# Nanobody mutations against a phage integrase

The target is a phage integrase from Gammaproteobacteria.

Target sequence: MPLTDSTVRTAKPREKLYRLSDTLGLSLEITTTSSKLWRFRYRFAGKPKMISLGPYPAVTLAKARELRDVARSQVAAGIPTTTLARSKLKCASQAGLESSPLFRQVAL

Starting nanobody, numbered sequentially along its chain: QLQLVESGGGLVQAGGSMRLSCAASRNFIVNEMGWHRQAPGKQRELVAKIEDGRTDYADSVKGRFTISRDNTKNTVYLQMNSLKVEDTAVYYCAAYTEIYDRDYWGQGTQVTVSS

Nothing here is measured at the bench: both the structures and the binding effects are computed predictions.

## 1. Y100G

Following Y100G, the complex shows impaired predicted binding. In the nanobody's CDR3 loop, Y100 rests against target Q74, G78 and I79. Glycine has no side chain to cover that patch, which may be why the mutant has no reliable pose.

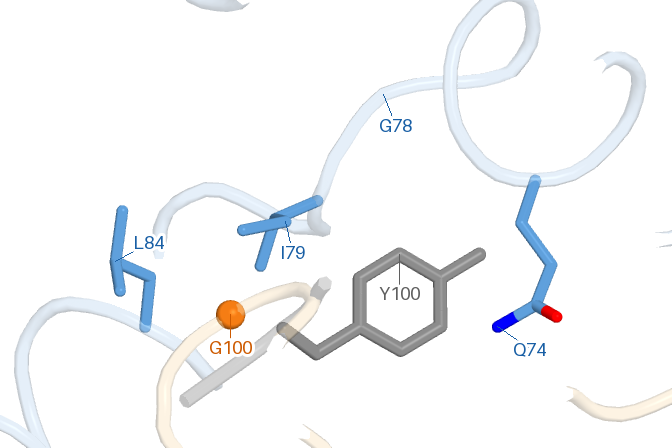
Y100G laid onto the earlier pose, with the old side chain gray, the new residue orange and target Q74, G78, I79 and L84 blue. These views use one predicted model apiece and draw its polar contacts as dashes; the description keeps to bonds found in a majority of the models.

## 2. I29V, E98G and Y100L

This mutant is predicted to bind less avidly than the working design. In CDR1, I29 sits against target L53, L67, V70, A71 and Q74, while in CDR3, E98 meets target I51 and Y100 covers its patch. All three side chains shrink and the pose becomes uncertain. Lost packing is plausible, but no single mutation can be blamed.

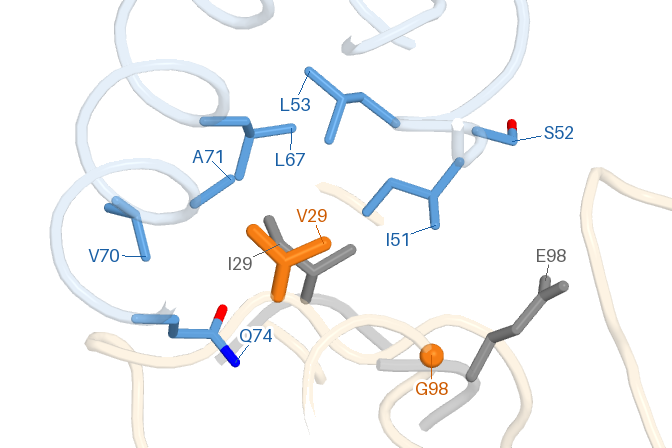
I29V and E98G with target I51, L53, L67, V70, A71 and Q74.

## 3. Y96W, Y100F and D103N

This CDR3 mutant is computed to bind far worse. Nanobody Y96 lies against target P101 and R104, and nanobody D103 grazes the same stretch. The mutations look mild (a bigger ring, a lost hydroxyl, a neutralized charge), yet together they leave no dependable pose.

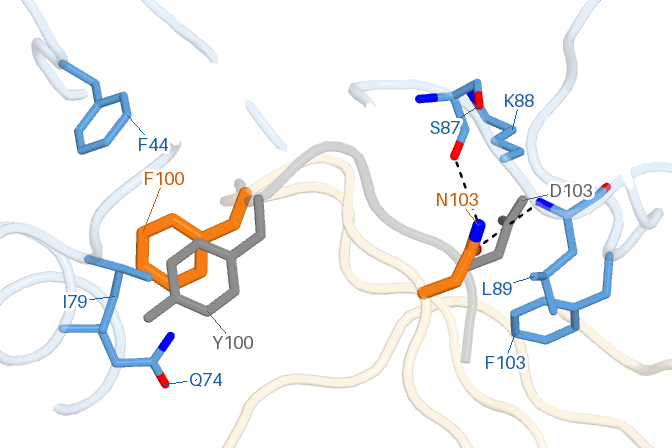
Y100F and D103N with target F44, Q74, I79 and F103.

## 4. D52W

With D52W, modelled binding weakens. In CDR2, D52 touches target L37 and hydrogen-bonds to target S52. Tryptophan cannot accept a hydrogen bond as aspartate does and may be too bulky beside these strands. The mutant's placement is unclear.

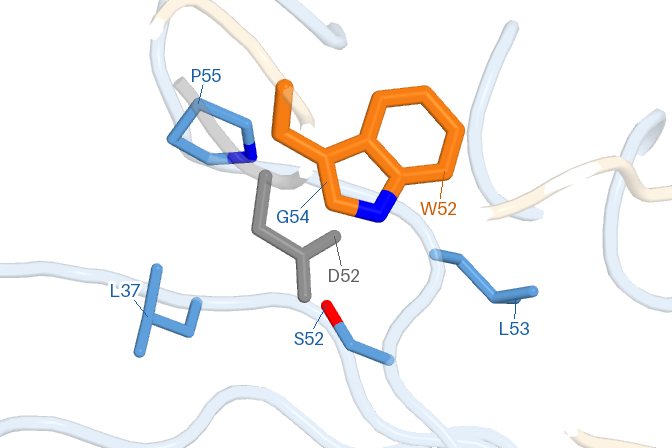
D52W with target L37 and S52 through P55.

## 5. K49D

The K49D mutant is expected to bind far less avidly than the working design. This CDR2 lysine has no steady target contact, yet reversing its charge leaves no trustworthy pose. The contacts do not explain the loss.

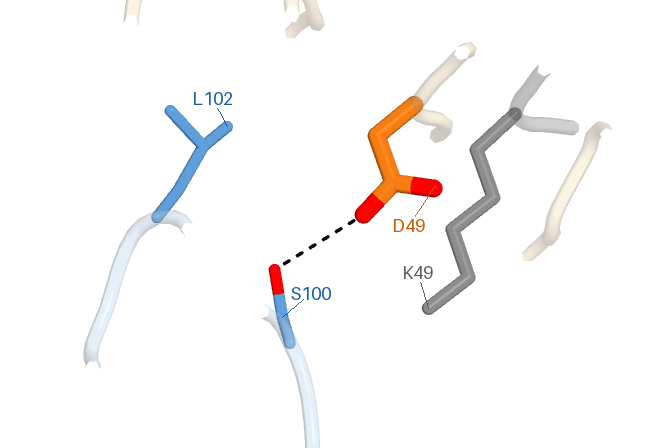
K49D with target S100 and L102.

## 6. I29V, T97N and D103T

Following these mutations, predicted binding improves. Nanobody V29 gives up target L67 but keeps L53, V70, A71 and its backbone hydrogen bond to Q74. In CDR3, N97 hydrogen-bonds to target Q74, where threonine had no lasting contact, and T103 settles against target F103, where aspartate only skimmed its neighbors.

Asparagine's amide is a natural partner for glutamine's, so the new bond may help, though its effect is not isolated. All three mutations carry forward into the working design.

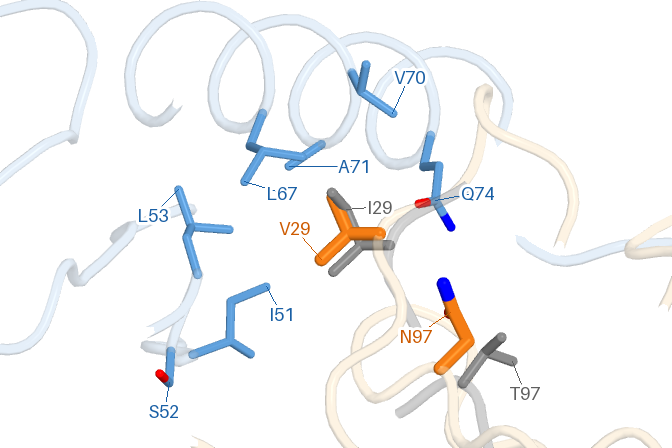
I29V and T97N with target L53, L67, V70, A71 and Q74.

## 7. Y96E, D101I and R102Q

This mutant is predicted to bind much less avidly than the working design. In CDR3, Y96 leans on target R104 and V106, D101 forms a salt bridge with that arginine, and R102 brushes target I79 and T83. No clear pose emerges, perhaps because both the aromatic ring and the bridging aspartate are gone.

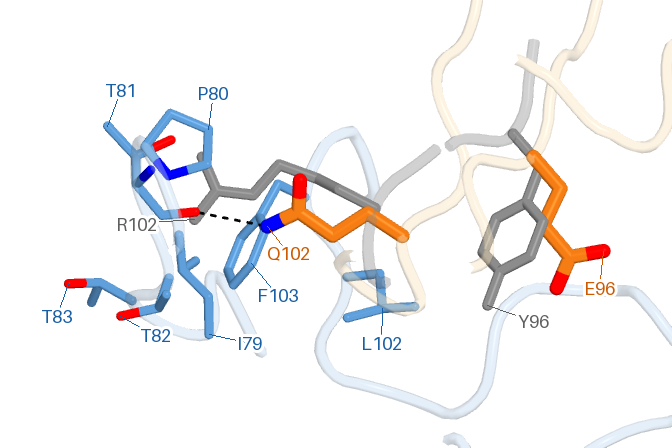
R102Q and Y96E with target I79 through T83, L102 and F103.

## 8. G53D, E98L and Y100L

The modelled mutant binds far worse. Nanobody G53 lightly touches target P55, and nanobody E98 meets target I51. The nanobody's Y100 now also reaches target P80 and hydrogen-bonds to the backbone of target Q74 and G78. Leucine offers neither ring nor hydroxyl, one possible reason the pose is unresolved.

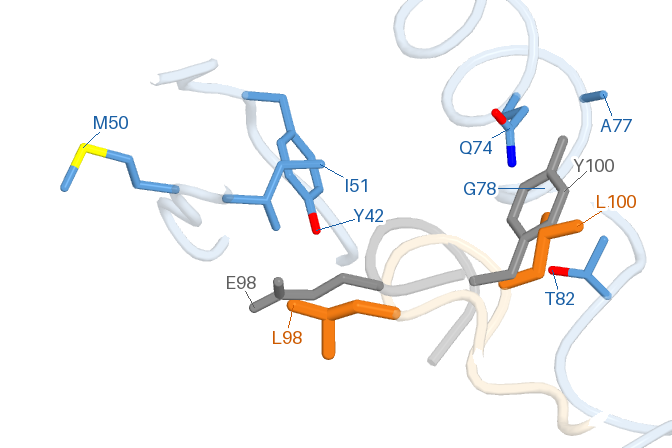
Y100L and E98L with target Y42, I51, Q74 and G78.

## 9. R26K, F28R and Y100V

After these mutations, computed binding falls sharply. In CDR1, R26 sits near the positive target K63, and F28 rests on target Q74. Lysine keeps the like charge, arginine adds another, and two aromatic rings disappear. Any of these could contribute to the uncertain pose.

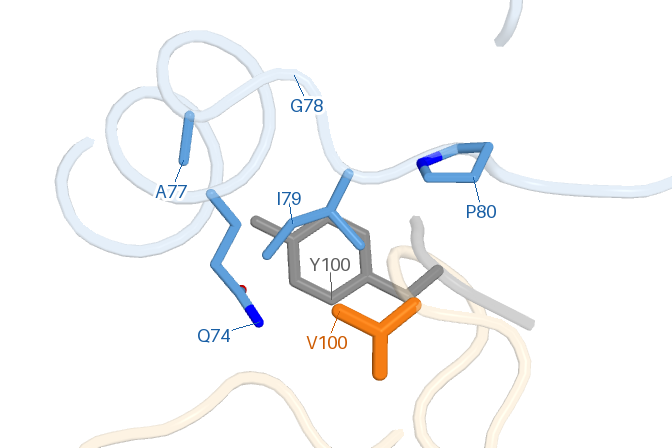
Y100V with target Q74 and A77 through P80.

## 10. E98L, Y100I and D101W

This mutant is expected to bind far less tightly than the working design. It replaces the CDR3 residues that meet target I51, cover the target's G78 patch and pair with target R104. With no convincing pose, the result suggests that hydrophobic bulk cannot stand in for this set of polar groups.

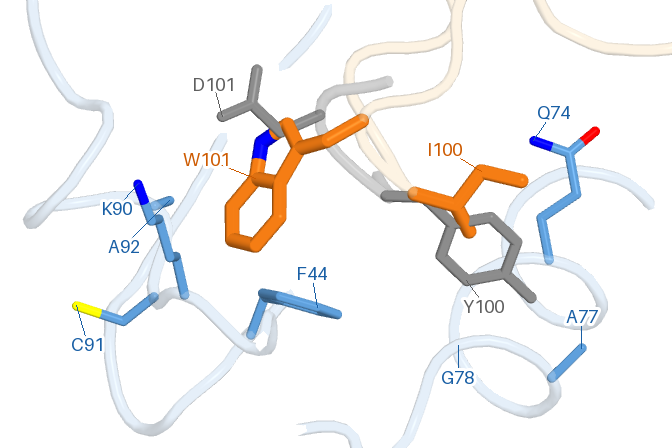
Y100I and D101W with target F44, Q74, G78 and K90 through A92.

## 11. N31Y, D52V and D101W

This mutant binds much worse in the prediction. The nanobody's N31 and D52 both hydrogen-bond to target S52, the former to its backbone, while nanobody D101 supplies the salt bridge. Replacing three short polar side chains at once may explain why the mutant cannot be placed reliably.

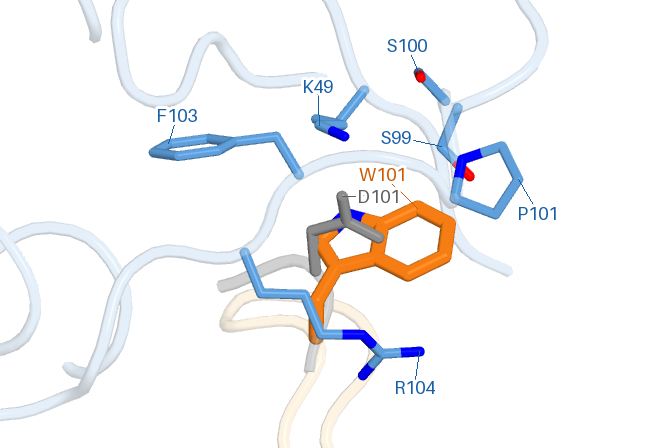
D101W with target K49, S99 through P101, F103 and R104.

## 12. V29P, G53M and D101Q

Following these mutations, modelled binding is severely impaired. Proline may distort the nanobody backbone where V29 bonds to target Q74, methionine adds bulk near target P55, and glutamine lacks the charge that pairs with target R104. The pose is too doubtful to separate these possibilities.

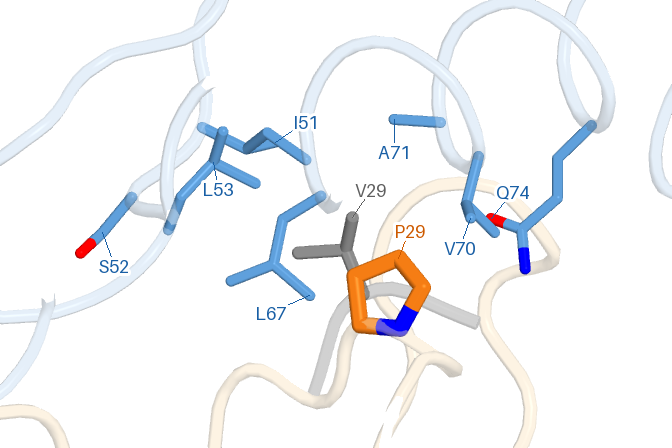
V29P with target L53, V70, A71 and Q74.

## 13. R102P

The R102P mutant is predicted to bind far less avidly than the working design. Nanobody R102 makes only glancing contact with target I79 and T83, so lost contacts hardly account for the unsettled pose. More plausibly, proline's constrained backbone disturbs the shape of CDR3.

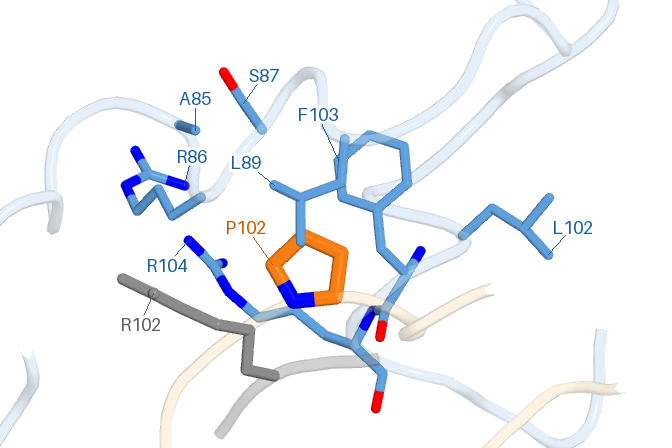
R102P laid onto the earlier pose, with target A85 through S87 and L102 through R104.

## 14. E51R

The E51R mutant is computed to bind better. Neither side chain at this CDR2 position holds a steady target contact, so direct contacts do not explain the gain. The pose shifts, and nanobody R26 is no longer close to target K63, which may ease repulsion. E51R joins the working design.

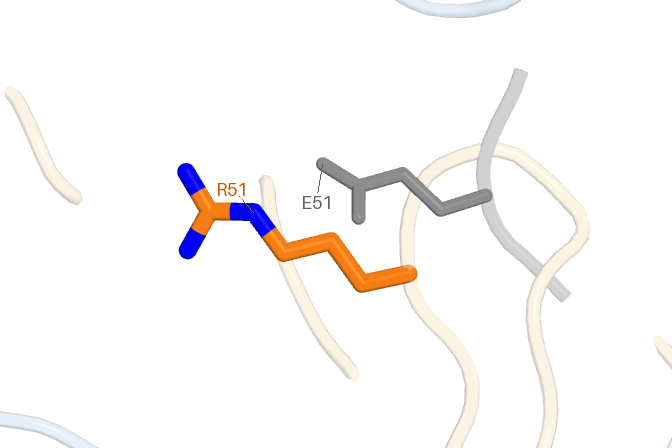
E51R, with no target residue close enough to draw.

## 15. N27L, Y100I and T103V

With these mutations, predicted binding drops steeply. Nanobody N27 only skims target V70 and Q74, and nanobody T103 now just grazes target A85. The nanobody's Y100 has much more to lose, having added target F44 to its patch. That makes Y100I a suspect, though it is not isolated and the pose is unreliable.

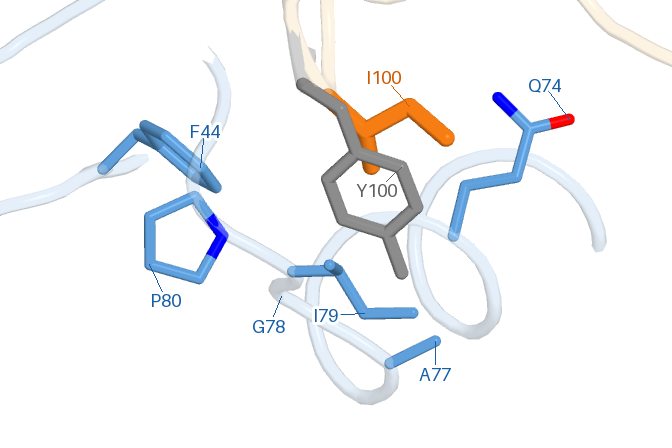
Y100I with target F44, Q74 and A77 through P80.

## 16. V30I, Y96K and Y100F

This mutant is expected to bind much less avidly than the working design. It adopts a different pose, and nanobody positions 30 and 96 lack steady contacts both before and after. Its F100 still touches target Q74 and I79 but loses F44, G78, P80 and both hydrogen bonds to the target backbone. Tyrosine's hydroxyl probably matters, although the other mutations could act indirectly.

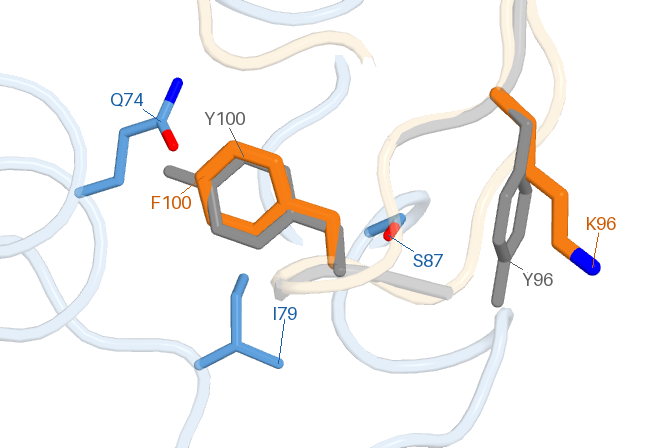
Y100F and Y96K, with the old binder laid onto the new pose beside target Q74, I79 and S87.

## 17. R102Y

The R102Y mutant is predicted to bind about as well as the working design. Nanobody R102 now hydrogen-bonds to the backbone of target P80 and rests on A85. In a shifted pose, tyrosine instead lies against target T83, R86 and S87 and hydrogen-bonds to R86, while nanobody Y104 gains a bond to target T83. The trade appears even, and the working design keeps arginine.

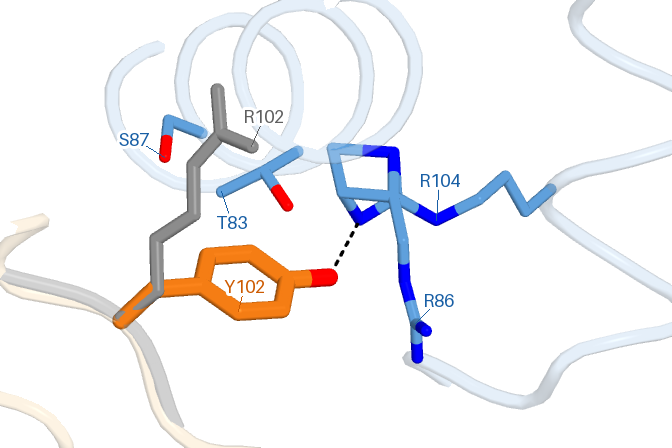
R102Y, with the old binder laid onto the new pose beside target T83, R86, S87 and R104.

## What this target wants from a binder

The best design is mutant 14, carrying I29V, E51R, T97N and D103T. Its predicted binding is far better than the starting nanobody's, with moderate confidence in the interface.

Final sequence: QLQLVESGGGLVQAGGSMRLSCAASRNFVVNEMGWHRQAPGKQRELVAKIRDGRTDYADSVKGRFTISRDNTKNTVYLQMNSLKVEDTAVYYCAAYNEIYDRTYWGQGTQVTVSS

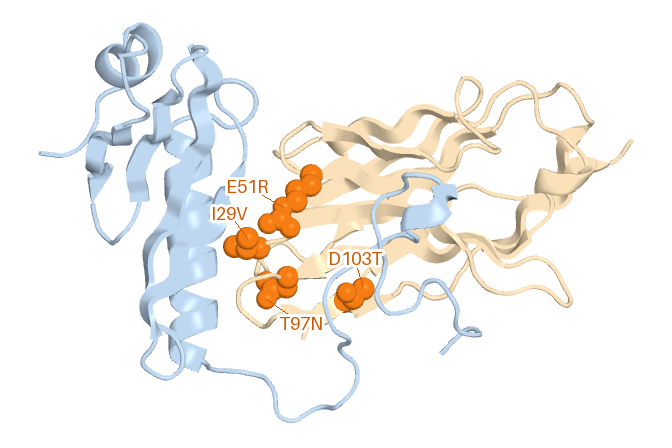
The final complex, with the target pale blue, the nanobody pale orange and side chains that differ from the start as orange spheres.

The predictions favor a binder that gathers around the helix bearing target Q74. Aliphatic nanobody residues cover the hydrophobic surface: V29 meets target L53, V70 and A71, and I99, never varied here, meets target Y42, I51, A71, Q74 and V75. The nanobody's aromatic F28 and amide-bearing N97 also engage target Q74.

At nanobody position 100, they favor tyrosine, which combines broad packing with hydrogen bonds to the target backbone. Every mutant replacing it fares worse, though only glycine is tested alone. Short polar side chains at nanobody positions 31 and 52 suit target S52, and positive residues outperform negative ones at nanobody positions 49 and 51, despite lacking steady contacts.

Nanobody position 102 accepts arginine or tyrosine. The predictions argue against proline there, against tryptophan at nanobody position 52, and against trading several polar contacts for hydrophobic bulk.